# Shaping a minibinder for a Desulfovibrio methyltransferase domain protein

A tryptophan sits on one of this target's helices, its broad indole ring offering a surface for a partner to lean against. The site around it mixes nonpolar side chains with charged ones. The target is a methyltransferase domain-containing protein from Desulfovibrio, and the sequence here may be just one domain of it.

Target sequence: MKRPAAHAREMPGTGGAPSAGKGRPPGHEPSRPADVVMARFVLEAQFHLLERALAAWPRRAAALLDVNCGSGALLPCLWACGFEVDAVEADAAARARAQTRCPSATIMAGRDDDLPVEDDAYDWVLLHLQEPHRLVPALAEARRVARRGFAVTFWNRHSLAGLCARLARASLPGPAASWWEVRGALRRLGLGPGGTASLSVLAAPMNTWRKASPLAACNHWLTGLPLGAWGVFRCFLGGGGSVTPLALRLGARLGRGMDERLGPPEPALEYGRKSFSARARDCDREGRVP

Starting minibinder, 93 residues: MRRFNATVLYHSFATGEGDEVATRTYPAEVDFPDEDLEWQVKKAYVRAVVLEHIEADPDVGPGYVYASVFAKDLDGPNPDKRAYAWVFWKPED

This is the structural model for those sequences.
Amino acid sequence: MKRPAAHAREMPGTGGAPSAGKGRPPGHEPSRPADVVMARFVLEAQFHLLERALAAWPRRAAALLDVNCGSGALLPCLWACGFEVDAVEADAAARARAQTRCPSATIMAGRDDDLPVEDDAYDWVLLHLQEPHRLVPALAEARRVARRGFAVTFWNRHSLAGLCARLARASLPGPAASWWEVRGALRRLGLGPGGTASLSVLAAPMNTWRKASPLAACNHWLTGLPLGAWGVFRCFLGGGGSVTPLALRLGARLGRGMDERLGPPEPALEYGRKSFSARARDCDREGRVP
Amino acid sequence: MRRFNATVLYHSFATGEGDEVATRTYPAEVDFPDEDLEWQVKKAYVRAVVLEHIEADPDVGPGYVYASVFAKDLDGPNPDKRAYAWVFWKPED
């Protein structure tokens, strides 16, 4: 009963085609000097957002699955946070590059709407939305695999940068989705406002995505509003996700100073344990701060 | 004195083909002034020693953007598992 196969196969006619390889993973490696400057700026902003968005996830003995990891540009951030990181990516060349970036990870071939893993196999799932037309099945798979929670990242069509790009006949670095459609899809999966938080980054237009820009600080600023070009929704599943104080989520959203390059606190050593064990039943712990 | 093995992956945008990853492993010997130090303080001591190795290495790849690092505590209870990890951003030119 944990995998209603009918839901996983409800989109046969449109699977995979619209993104046609145009959508690139975050941090795609450019070849021109100006493209390198922008790619670095974007990657730094994405690392910053993820560090803050995932700060509330307990990392001790925590397995994280990174879905649609692309070339793995964000895997080092997740790995440095202390998660035991595995990934899924459909493109073989991208998987090969990701493996060099995270040698200890298992990087599996698969689709986001049919993940090659069992129910409840990971504590946390991070889904990078690559094909907006598969939004609901992909979120359903993320929820099926995640034991404790999941998050979805996406390029925000309704951001200022998204609107400015459309007016200039350009596009965001990846396939864009509607902020409200993502939120609506989460609600249809029963993931309402309790236990769900949102953040975005890169709030100014794309031509300001560089350190030399006078708007560079604006682009680094984290906000819970749908203003930034790159967004995340983070959802807790069961076990008291609704009890996380709003102040902790606002703190992560408001950025407590774009401070430490030390990264989030590492989990303590797992004293004698390397736990992917499905038998390790954690007592349900709410994310409440002691 | 505690012995650590620090593996550093240097990430660059060396060409249009994608990220090049250069890997280095540094031995790091750390003298904690007190073995009862908090975890974050111990991490900072280890980080400082590893950073000295990174700054001293003249053969680091020609254009890395950031480095991801993990350190294994060879004298700890799980010597094959990383004890500390972090990311260093290379200063822009």

The starting binder meets the target mainly through its strands. Its Ser68 and Phe70 rest against that tryptophan, target Trp79, while its Phe13 and Tyr66 cover target Leu43. Each candidate below makes one change to the running best. All structures and effects on binding are computed, and none has been measured in an experiment.

## 1. p.Gln40Asp

With p.Gln40Asp, predicted binding is improved. Neither glutamine nor aspartate at this position on the binder's helix keeps a contact with the target. The binder shifts, bringing its Ala85 against target Trp79, so the benefit may be indirect. This candidate becomes the running best.

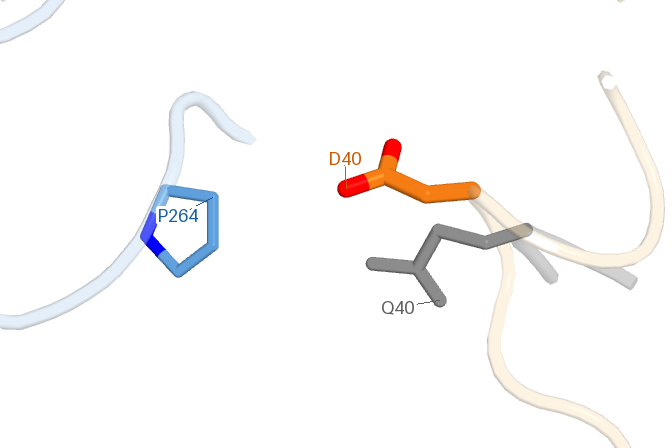
The p.Gln40Asp change near target Pro264, with the old side chain gray, the new one orange and target residues blue. In every panel, a dashed line is a polar contact in that particular model; only those that persist from model to model count as bonds in the text.

## 2. p.Glu20Val

The change p.Glu20Val is predicted to strengthen binding. The glutamate on the binder's second strand had no regular partner, whereas valine lies against target Thr100 and Arg101, with the binder in a different orientation. A compact, branched side chain plausibly suits both the strand and the nonpolar parts of those target residues. Val20 is carried forward.

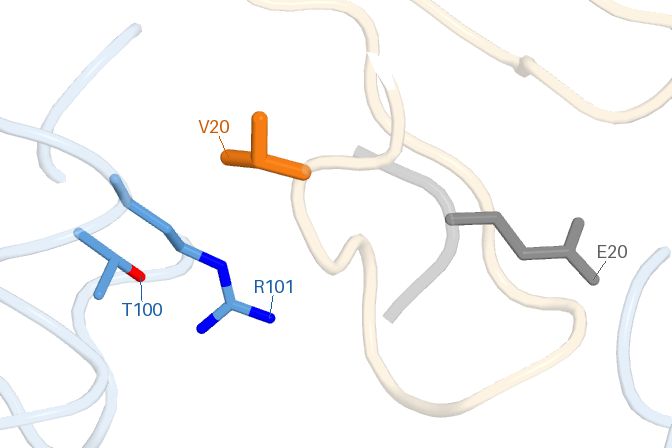
The p.Glu20Val change beside target Thr100 and Arg101, with the old binder overlaid on the new pose.

## 3. p.Trp89Gln

Predicted binding is sharply reduced by p.Trp89Gln. On the binder's fourth strand, the tryptophan spans target Arg40, Leu43, Glu44 and Phe47. With glutamine, the binder cannot be placed reliably at all. A small polar amide probably cannot replace the ring's broad cover of this helical surface, and Trp89 stays.

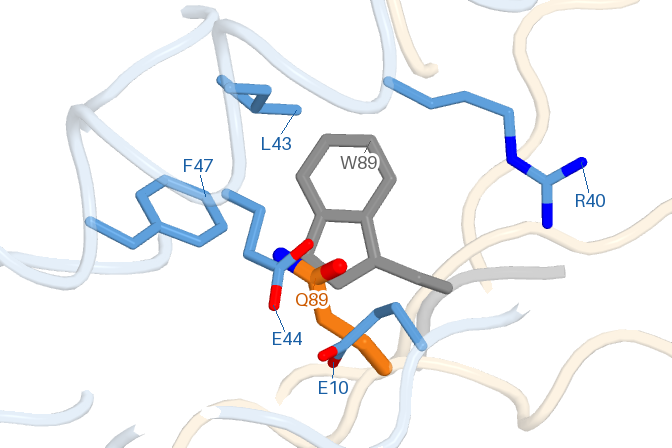
The p.Trp89Gln change with target Arg40, Leu43, Glu44 and Phe47.

## 4. p.Asp40Tyr

After p.Asp40Tyr, predicted binding is essentially unchanged. Like aspartate, tyrosine on the binder's helix finds no lasting partner, although a shift lets binder Glu17 hydrogen-bond to target Ser71. Since a neutral ring does about as well, negative charge seems unlikely to explain the earlier gain here. The running best keeps Asp40.

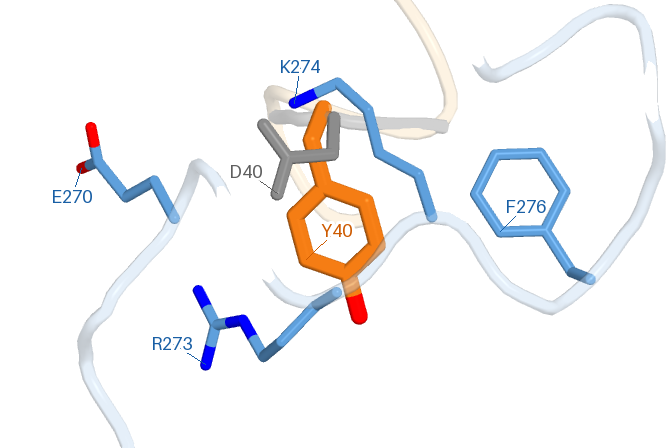
The p.Asp40Tyr change near target Glu270, Arg273, Lys274 and Phe276, with the old binder overlaid on the new pose.

## 5. p.Val49Arg

The modelled interaction holds level with p.Val49Arg. Neither side chain engages the target from this spot on the binder's helix. Elsewhere, binder Leu9 settles against target Arg101 and binder Glu17 against target Arg97, without a net benefit. The change is not kept.

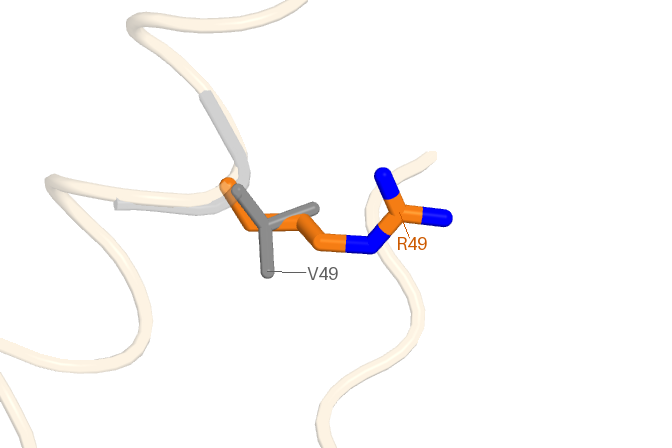
The p.Val49Arg change, with the old binder overlaid on the new pose and no target residue near enough to draw.

## 6. p.Trp39Tyr

Swapping rings through p.Trp39Tyr leaves predicted binding about the same. The binder sits differently, yet tyrosine on its helix leans on Arg60 in a target loop, as tryptophan did. Aromatic faces often pair well with arginine, and the smaller ring appears sufficient. Trp39 remains in the running best.

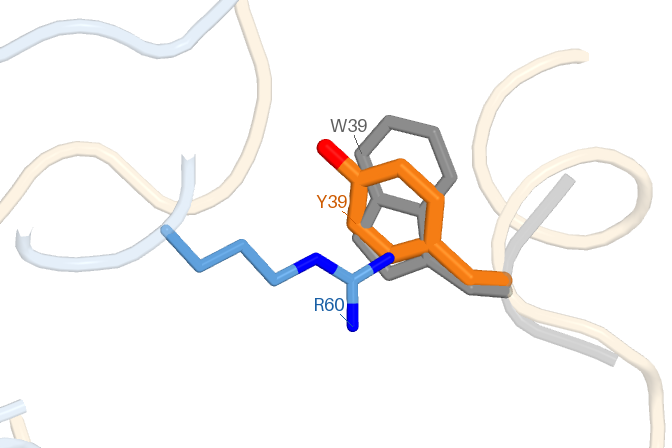
The p.Trp39Tyr change beside target Arg60, with the old binder overlaid on the new pose.

## 7. p.Glu35Gln

Removing a charge with p.Glu35Gln has little effect on predicted binding. This binder loop position has no persistent contact in either form. Binder Glu17 gains a hydrogen bond to target Ser71 and touches target Arg97, but the running best stays as it is.

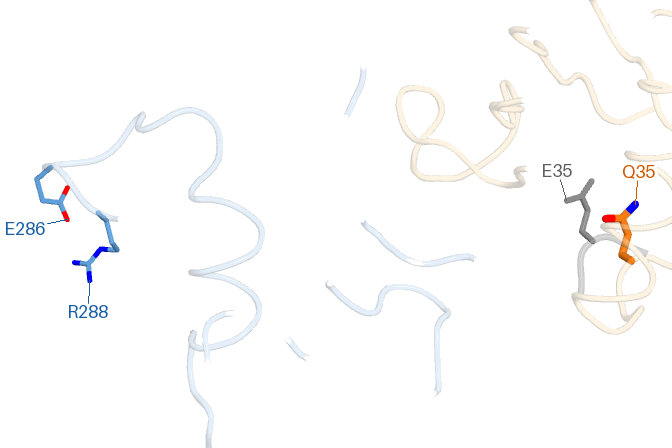
The p.Glu35Gln change near target Glu286 and Arg288.

## 8. p.Asp75Tyr

The change p.Asp75Tyr is predicted to impair binding severely. The aspartate lies in a binder loop with no firm hold on the target, and the tyrosine variant has no dependable placement, so contacts do not explain the loss. Aspartate often stabilizes turns and may help shape this loop. It is retained.

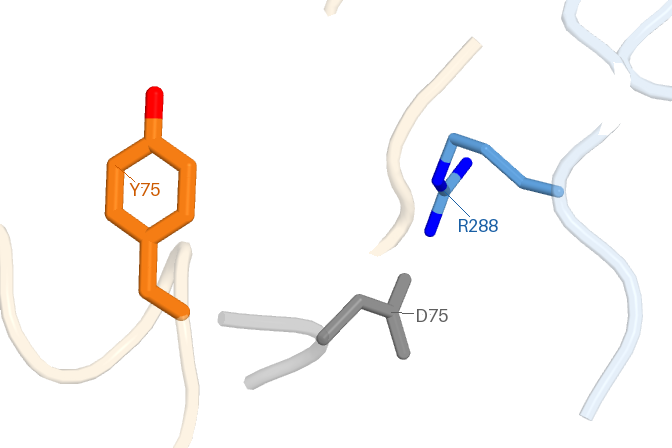
The p.Asp75Tyr change near target Arg288, with the variant overlaid on the earlier design's pose.

## 9. p.Val65Asp

With p.Val65Asp, the modelled interaction gets much stronger. Valine on the binder's third strand simply rested against target Arg40. In a different binding orientation, aspartate keeps that contact, forms salt bridges with target Arg32 and Arg40, and hydrogen-bonds to the latter through its backbone.

The likely reason is charge complementarity: valine can only offer an arginine a nonpolar surface, while a carboxylate can pair with its positive tip. This candidate becomes the running best.

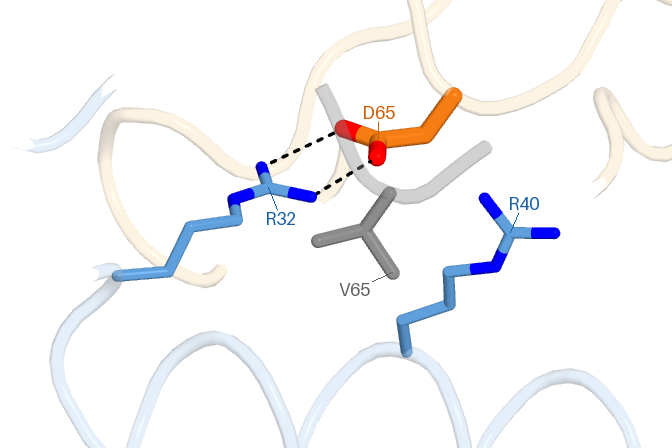
The p.Val65Asp change with target Arg32 and Arg40.

## 10. p.Thr15Asp

Predicted binding is about unchanged by p.Thr15Asp. Threonine in this binder loop only grazes target Arg97, and aspartate forms no lasting contact. Placing an acid near an arginine does not guarantee a salt bridge, and Thr15 stays.

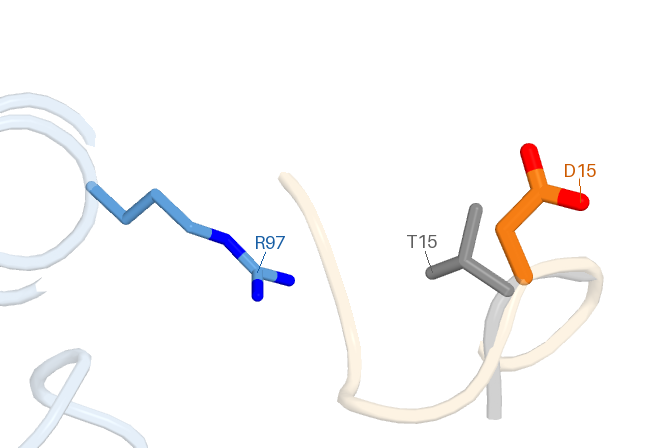
The p.Thr15Asp change near target Arg97.

## 11. p.Val20Tyr

The modelled interaction gets much weaker with p.Val20Tyr. In the running best, this second-strand valine sits against target Arg101. Tyrosine meets target Thr100 instead, and the binder shifts, bringing its Tyr66 onto target Pro76. The ring may be too bulky to preserve the fit around Arg101, so Val20 is kept.

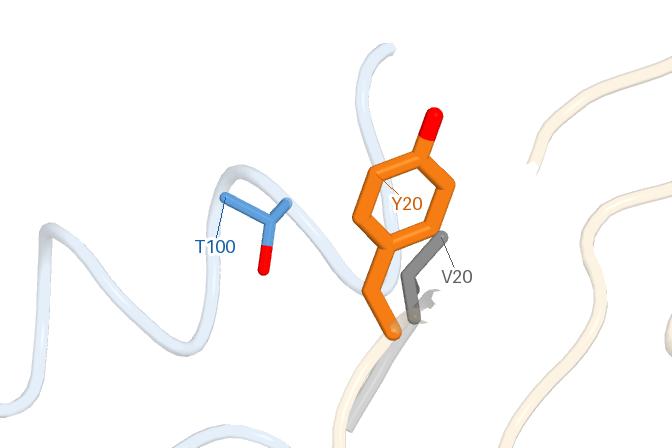
The p.Val20Tyr change beside target Thr100, with the old binder overlaid on the new pose.

## 12. p.Arg82Lys

The change p.Arg82Lys makes no appreciable difference to predicted binding. From a binder loop, arginine hydrogen-bonds to the backbone of target Trp79, Gly82 and Phe83, lies against the first two, and forms a salt bridge with target Glu84. Lysine keeps the Trp79 and Phe83 interactions but loses the others, suggesting that they are dispensable. It is not adopted.

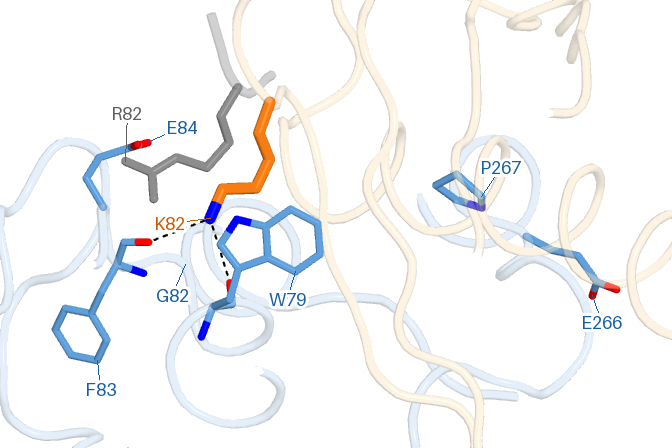
The p.Arg82Lys change with target Trp79, Gly82, Phe83 and Glu84.

## 13. p.Arg82Pro

At the same position, p.Arg82Pro is predicted to improve binding. Proline gives up arginine's hydrogen bonds and salt bridge and nestles against target Trp79 and Ser104. Its ring is a good partner for an aromatic face and may also stiffen the loop.

The accompanying shift could contribute too. Binder Leu9 reaches target Arg101, binder Ser68 meets target Pro76, and binder Lys43 hydrogen-bonds to the backbone of target Ala80. Meanwhile, binder Tyr66 and Ala85 leave target Phe47 and Ala80, respectively. Pro82 joins the running best.

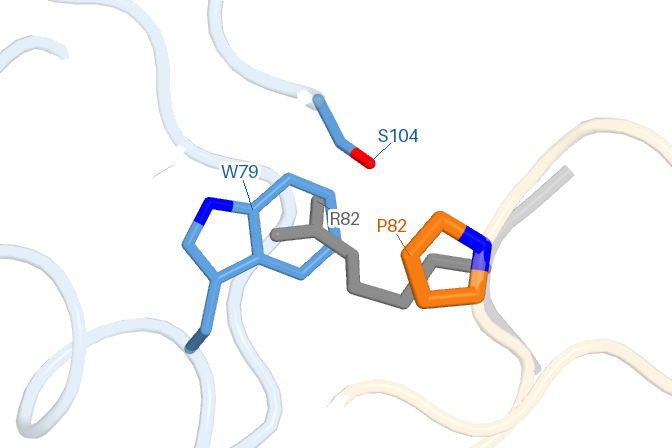
The p.Arg82Pro change beside target Trp79 and Ser104, with the old binder overlaid on the new pose.

## 14. p.Pro91Ala

Predicted binding stays level with p.Pro91Ala. The binder's loop proline just brushes target Arg40, and alanine has no regular contact. A salt bridge from binder Lys81 to target Glu84 also disappears at no evident cost. Pro91 remains.

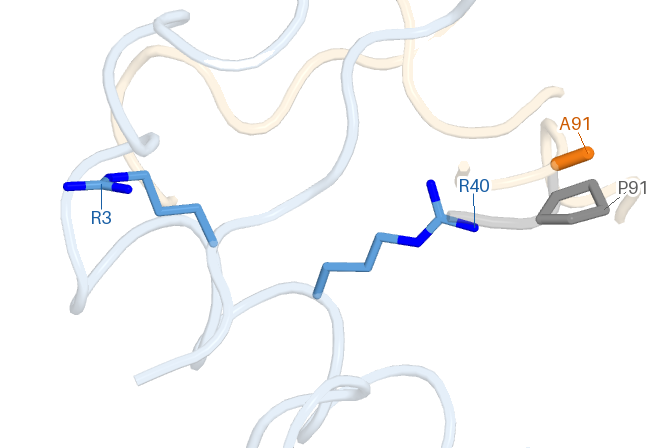
The p.Pro91Ala change near target Arg3 and Arg40.

## 15. p.Lys90Arg

With p.Lys90Arg, the modelled interaction is about as strong as before. Both residues in this binder loop hydrogen-bond to target Arg40 through their backbone, which may be why the swap matters little. Binder Phe70 gains contact with target Pro76, while binder Lys81 loses its bridge to target Glu84. Lys90 is retained.

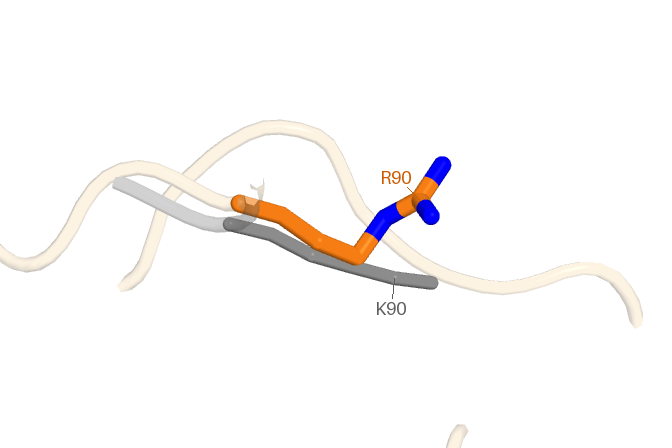
The p.Lys90Arg change, with the old binder overlaid on the new pose and no target residue near enough to draw.

## 16. p.Asp40Phe

The change p.Asp40Phe leaves predicted binding essentially unchanged. Unlike aspartate, phenylalanine reaches from the binder's helix to touch target Glu266, but a nonpolar ring beside an acidic residue probably adds little. The running best keeps Asp40.

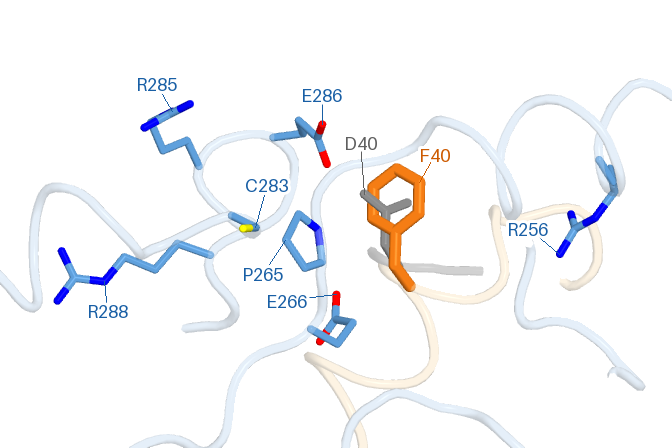
The p.Asp40Phe change among target residues including Pro265, Glu266 and Cys283.

## 17. p.Glu55Ser

Predicted binding is neither clearly improved nor reduced by p.Glu55Ser. The binder shifts, but this position on its helix stays out of regular contact with either side chain. The change is not carried forward.

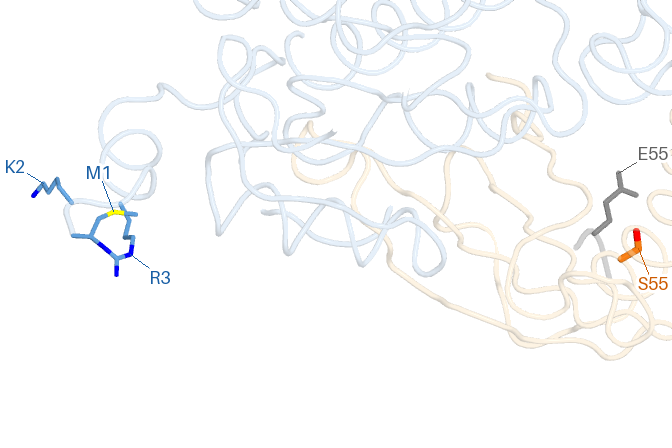
The p.Glu55Ser change near target Met1, Lys2 and Arg3.

## What this target wants from a binder

The best design overall is candidate 13, which carries p.Glu20Val/p.Gln40Asp/p.Val65Asp/p.Arg82Pro. Its predicted binding is greatly improved over the start, and its interface is modelled with confidence.

Final sequence: MRRFNATVLYHSFATGEGDVVATRTYPAEVDFPDEDLEWDVKKAYVRAVVLEHIEADPDVGPGYDYASVFAKDLDGPNPDKPAYAWVFWKPED

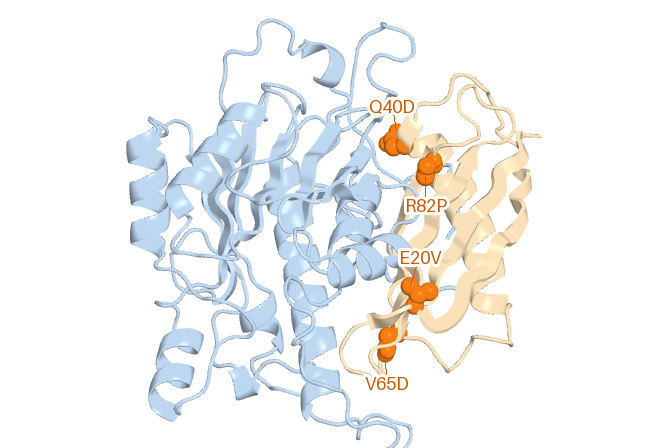
The whole final complex, with the target pale blue, the binder pale orange and the side chains that differ from the start as orange spheres.

The predictions favor a large aromatic at binder position 89, where tryptophan covers target Leu43 and Phe47, and an acid at binder position 65 to pair with target Arg32 and Arg40. They also prefer a compact valine at binder position 20 against target Arg101, and proline at binder position 82 against target Trp79. Binder Phe13, Tyr66, Phe70 and Val87 extend the nonpolar contact, and binder Glu17 and Asp19 engage target Arg97 and Arg101, though none of these is varied here.

At binder position 40, aspartate fares better than glutamine and about as well as tyrosine or phenylalanine, for reasons the contacts leave open. The predictions argue against a small polar residue in place of binder Trp89, a bulky ring in place of binder Val20, and tyrosine in place of binder Asp75, a loop residue that appears to matter even without gripping the target.